The binder covers a patch of an Actinomycetota 6-phosphogluconolactonase where the edge of the N-terminal strand lies beside helices and loops from the far end of the chain. That patch offers backbone groups for strand pairing, with hydrophobic side chains next to them.

The target sequence is: MRLIVHDTPEDTSRAVAERIAGLAREADDRFTLGLSGGTTPAPAYRILAGTDLDWDRIDLWVSDERWVPWDHERSNGRMAMDVLAGPVGARLLRPPYGDGTDPDRSAAGYEEMLRQVLDDRRPDVIHLGMGDDGHTASLFPGTQALEEWHRWVVANWVPEQSEFRITSTYPLIWSARVVIVQAHGAGKAAALRDSFAGLTPAGKLGGGDAAVEWHVDRAAASLLD

The starting design, a 63-residue minibinder, is: MTVTVNLDSESEHALQKEFLKALAIIKETDEPVKVVFDFGDGVTPTPEQMKLVSKLIKEWKEL

All structures and outcomes here are computed rather than measured, so any effect on binding may be mistaken.

At the start, the binder's second strand, around K34 to G40, runs antiparallel to target M1 through H6. Binder F37 and F39 rest on target L3, while the binder's second helix lies across target F196, R218 and L224. Each step makes swaps in the best design so far, the reference, and is compared with it.

## Step 1: Positions 34 and 37

K34->H with F37->E is expected to hurt, and the starting design remains the reference. Binder K34 lies against target H6, and F37 pairs with the backbone of target L3 while covering L3 and V5. The variant cannot be placed reliably, so its contacts are unknown. A carboxylate would suit that hydrophobic spot poorly, though the histidine may also contribute.

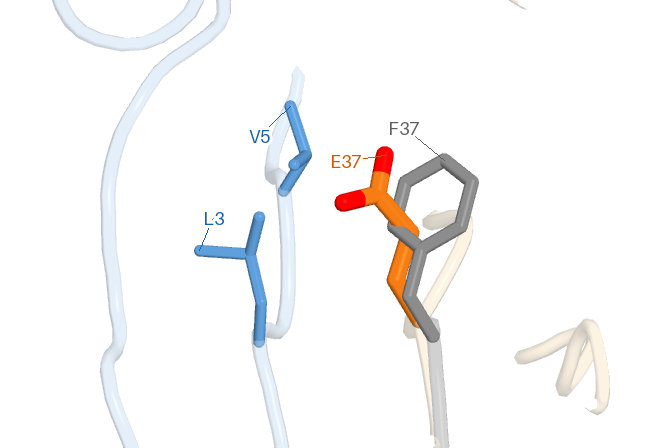
F37->E near target L3 and V5, with the variant laid onto the earlier pose, the old side chain gray, the new one orange and target residues blue. In every panel, a dashed line is a polar contact in that particular model; only those that persist from model to model count as bonds in the text.

## Step 2: Positions 34 and 44

K34->S with T44->K gives a large predicted gain and becomes the reference. Serine keeps the lysine's contact with target H6 and adds a hydrogen bond to it, as a short hydroxyl side chain readily can beside an imidazole. Loop position 44 only grazes target F196 and A197 with either residue. Elsewhere, binder D38 settles against target R2, and V43 leaves target G206. The new hydrogen bond is a plausible cause, but neither swap is tested alone.

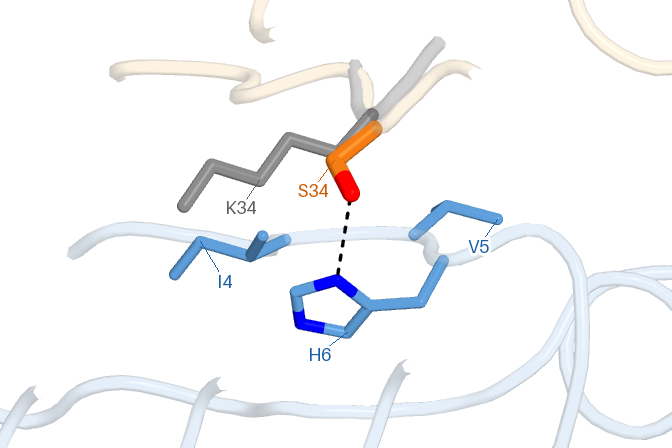
K34->S beside target I4, V5 and H6.

## Step 3: Positions 10 and 28

The design with E10->D and E28->Q ranks better, and both swaps are carried forward. One shortens an acidic side chain in a binder loop, and the other removes a charge from the first helix. Neither position has a lasting contact with the target before or after, so the interface does not explain the gain.

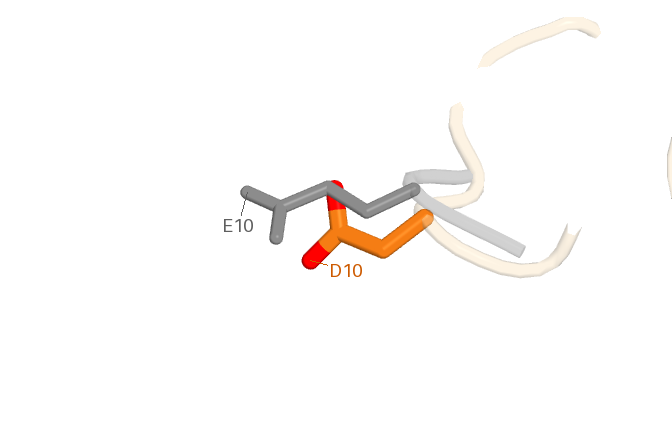
E10->D, with no target residue close enough to be drawn.

## Step 4: Position 19

F19->Y underperforms in silico and is dropped. Neither ring at this position in the binder's first helix makes steady contact with the target. The added hydroxyl might disturb the binder's own packing, but the contacts offer no explanation.

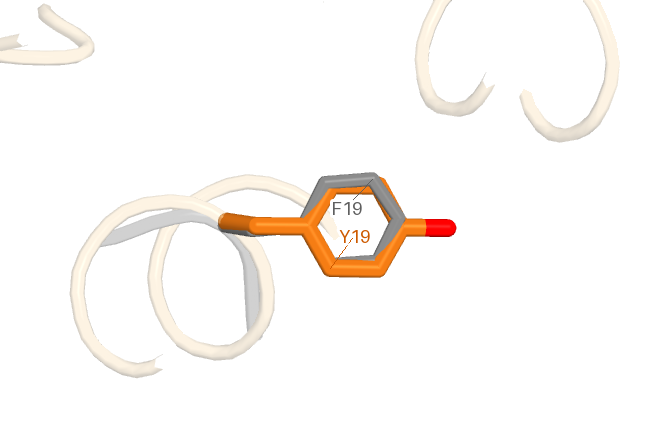
F19->Y, with no target residue near enough to show.

## Step 5: Positions 53 and 61

V53->F with K61->P brings a large predicted loss, and the reference stands. Both sit in the binder's second helix. V53 only brushes target L3 and L224, whereas phenylalanine presses on both and on V5. Proline replaces a glancing contact with target R218 by a backbone hydrogen bond.

Meanwhile, binder M50 picks up target D225, but both it and F39 lose target F196, and S54 loses its hydrogen bond to target L224. The bulky ring may wedge the helix out of place, or the proline may distort it.

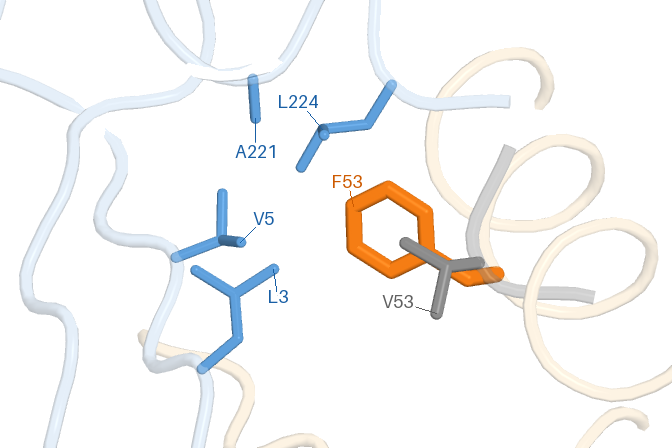
V53->F among target L3, V5, A221 and L224.

## Step 6: Positions 37 and 44

F37->R with K44->V ranks far worse, so neither is kept. In the current reference, binder F37 covers target L3 and V5, and K44 donates a hydrogen bond to the backbone of target A197, which a valine side chain cannot do. No dependable pose emerges for the variant. With step 1, this suggests that charge of either sign is unwelcome at 37, although both tests include another swap.

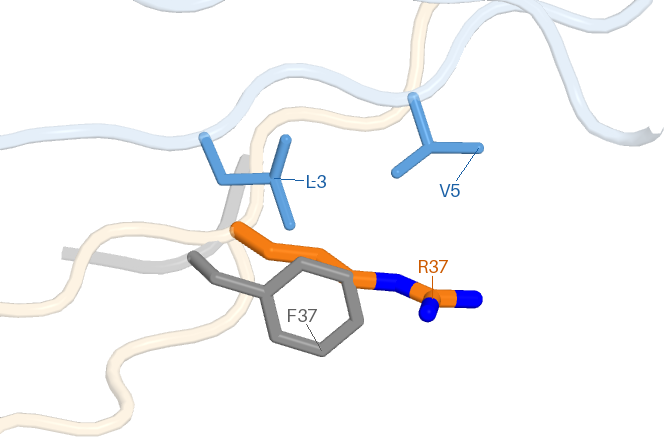
F37->R near target L3 and V5, with the variant superimposed on the earlier pose.

## Step 7: Positions 34 and 36

S34->Q with V36->E is expected to hurt badly and is set aside. Binder S34 hydrogen-bonds to target H6, and V36 lies against target I4 on the same face of the sheet. The variant's placement is too uncertain to read. Glutamine may be too long to mimic serine, and glutamate puts a charge where a strand-favoring, hydrophobic residue meets isoleucine.

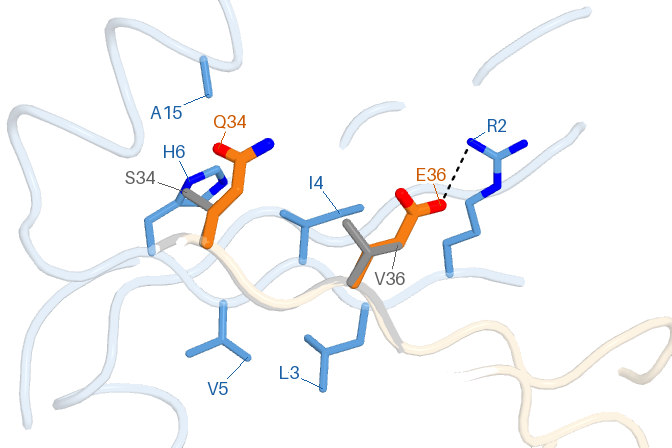
S34->Q and V36->E, with target R2 through H6 and A15.

## Step 8: Positions 35 and 61

Combining V35->G and K61->P produces a large predicted loss, leaving the reference unchanged. Glycine retains valine's backbone pairing with target V5, and proline again makes a backbone hydrogen bond to target R218, which lysine only skims. Binder L63 reaches target D7, but S34 loses target H6 entirely and W60 comes off V5. Glycine probably loosens the strand, though the proline could equally unsettle the neighboring W60.

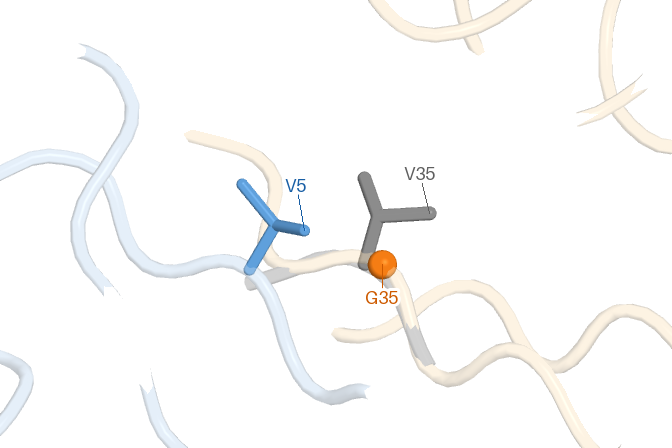
V35->G opposite target V5.

## Step 9: Positions 54 and 57

S54->I with I57->V underperforms heavily in silico and is discarded. In the binder's second helix, S54 hydrogen-bonds to the backbone of target L224. Isoleucine lies against L224 and D225 but has no hydroxyl to offer. Position 57 touches target A221 with either side chain, and binder F39 gains contact with target R2. The missing hydrogen bond is the clearest suspect, although the smaller valine may share the blame.

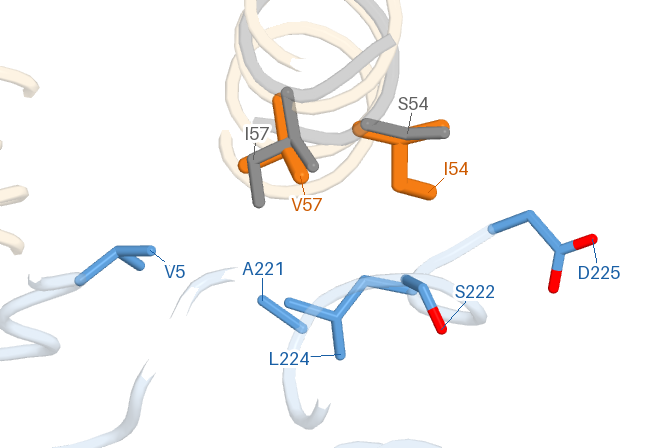
S54->I and I57->V near target V5, A221, S222, L224 and D225.

## Step 10: Position 60

W60->F on its own ranks far worse, so tryptophan stays. Near the end of the binder's second helix, either ring rests on target V5 and R218, and the backbone hydrogen bond to R218 survives. Binder I57 even adds contact with target L224. The contact pattern therefore does not account for the loss. Perhaps the broader indole covers the valine and arginine more fully.

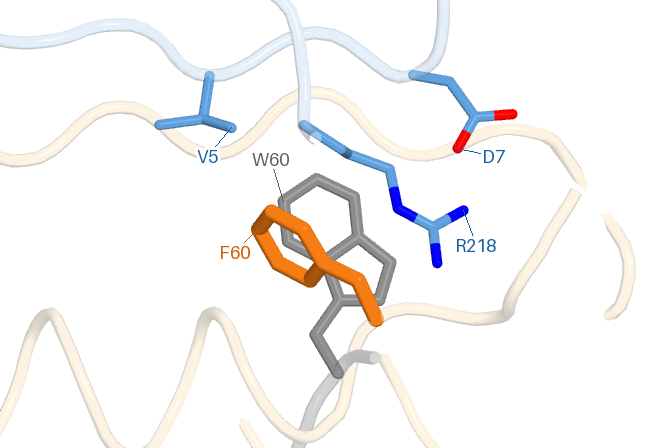
W60->F beside target V5, D7 and R218.

## Step 11: Position 54

A large predicted loss follows S54->D, which is not retained. Aspartate touches target L224 and D225 but loses serine's hydrogen bond to the L224 backbone. New contacts from binder V36 to target R2 and V53 to L224 do not compensate. Repulsion from the acidic target C terminus may matter here. Since isoleucine and aspartate both forfeit the same bond, the simplest shared inference is that this site needs a small hydrogen-bond donor.

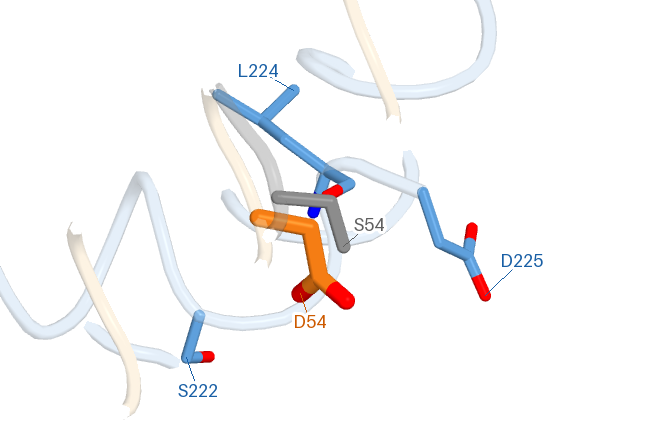
S54->D near target S222, L224 and D225.

## Step 12: Positions 38 and 39

D38->E with F39->I is expected to hurt considerably, and the reference holds. Binder D38 lies against target R2, and the longer glutamate adds a salt bridge to it. Isoleucine keeps the backbone pairing and side-chain contact with target M1, but loses phenylalanine's reach to L3 and F196. Binder M50 also gains target D225. Losing the ring that spans these hydrophobic residues probably outweighs the salt bridge.

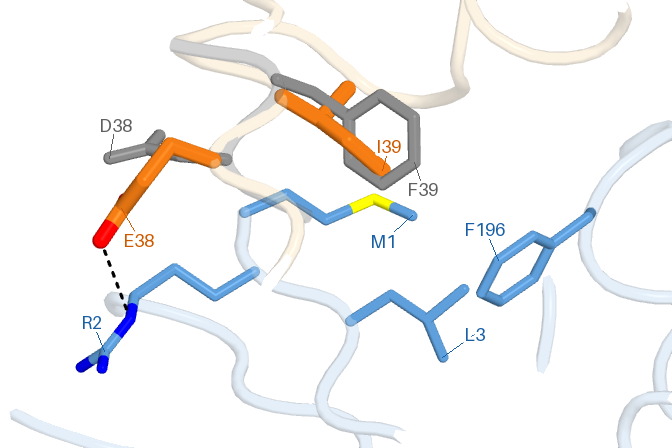
D38->E and F39->I with target M1, R2, L3 and F196.

## Step 13: Position 61

K61->A outperforms the reference in silico and takes its place. Both residues make only marginal contact with target R218, so the contacts do not explain the gain. Alanine favors helices and removes a positive charge near that arginine, and either property could help.

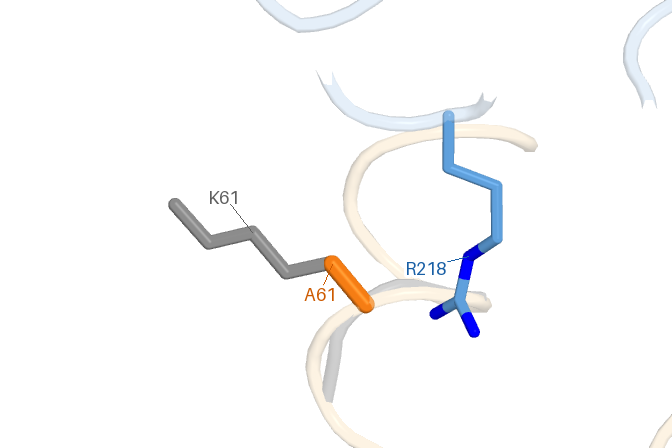
K61->A near target R218.

## Step 14: Positions 34 and 36

S34->E with V36->I ranks much worse and is left behind. Like serine, glutamate touches and hydrogen-bonds to target H6, and it also reaches I4. Isoleucine keeps valine's contact with I4. However, binder V33 trades its backbone-to-backbone bond with target D7 for a different hydrogen bond to that residue. The larger side chains may crowd this face and fray the end of the strand pairing.

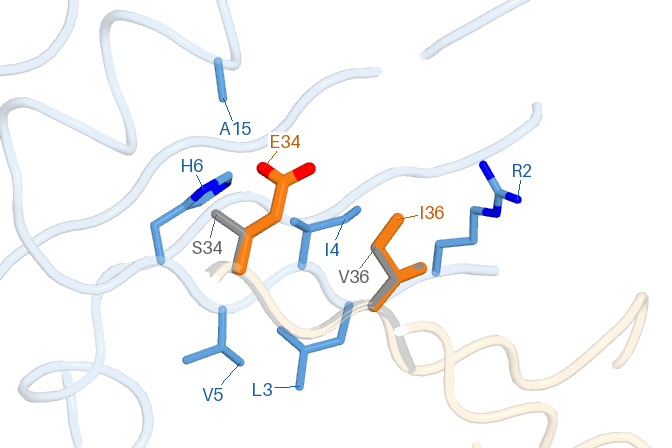
S34->E and V36->I, with target R2 through H6 and A15.

## Step 15: Positions 39 and 61

For F39->M with A61->V the result is a large predicted loss, and neither swap carries forward. Methionine preserves the backbone bond to target M1 and the contact with L3, but gives up packing against M1 and F196. Binder D38 also slips off target R2. Valine, like alanine, hardly meets target R218. A flexible chain seems a poor substitute for the ring at 39, though valine's low helix preference may add to the cost.

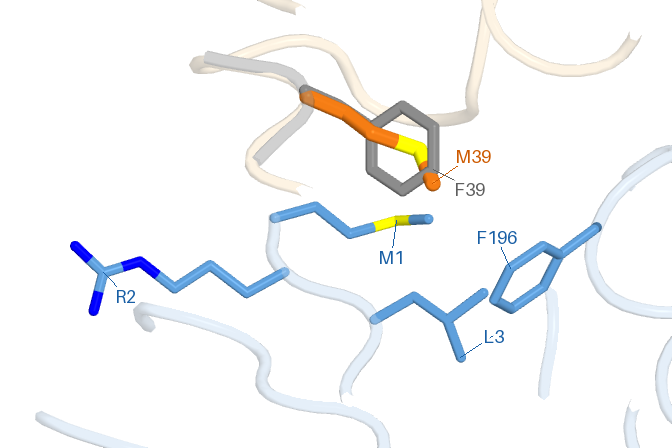
F39->M beside target M1, R2, L3 and F196.

## Step 16: Positions 39 and 61

F39->Y with A61->K underperforms by a wide margin in silico, so the reference is retained. Tyrosine keeps target M1 and F196 but loses L3, perhaps because its hydroxyl resists burial. Where alanine skims target R218, lysine now hydrogen-bonds to the backbone of target S222 and forms a salt bridge with D225. Binder V33 loses its pairing with target D7. Restoring lysine also reverses step 13, so tyrosine cannot be assigned the whole loss.

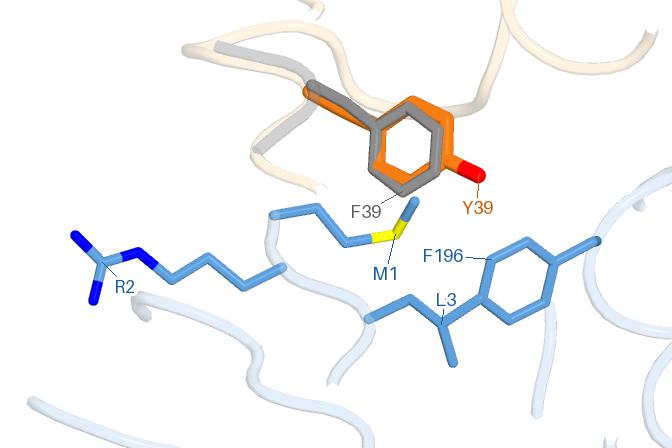
F39->Y beside target M1, R2, L3 and F196.

## The final design

The best design overall comes from step 13 and carries E10->D, E28->Q, K34->S, T44->K and K61->A. It ranks far better than the start, and its interface is predicted with confidence.

Its sequence is: MTVTVNLDSDSEHALQKEFLKALAIIKQTDEPVSVVFDFGDGVKPTPEQMKLVSKLIKEWAEL

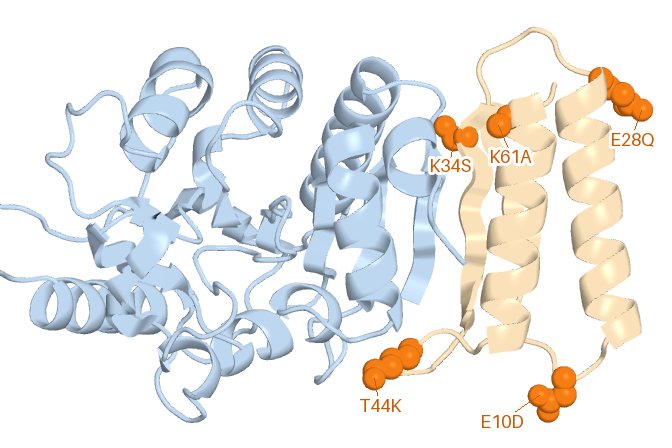
The whole final complex, with the target pale blue, the binder pale orange and side chains that differ from the start as orange spheres.

## What this target wants

The predictions favor a binder that extends the target's sheet, with V33, V35, F37, F39 and G40 pairing along target D7, V5, L3 and M1. On one face they favor a small hydroxyl at 34 for target H6 and a compact hydrophobic residue at 36 for I4. On the other they favor phenylalanine at 37 over L3 and V5, and at 39 across M1, L3 and F196. Most of these preferences rest on paired swaps.

Binder P45 and M50 add hydrophobic cover on target F196, and I57 rests on A221. Single swaps give firmer support for serine at 54, bonding to the L224 backbone, tryptophan at 60 against V5 and R218, and alanine over lysine at 61.

The predictions argue against charge at 36 or 37, glycine at 35, a bulky ring at 53, proline at 61, and isoleucine, methionine or tyrosine at 39. Added salt bridges and extra packing do not rescue the modelled variants that lose strand pairing, the ring contacts of F39 or the hydrogen bond from S54.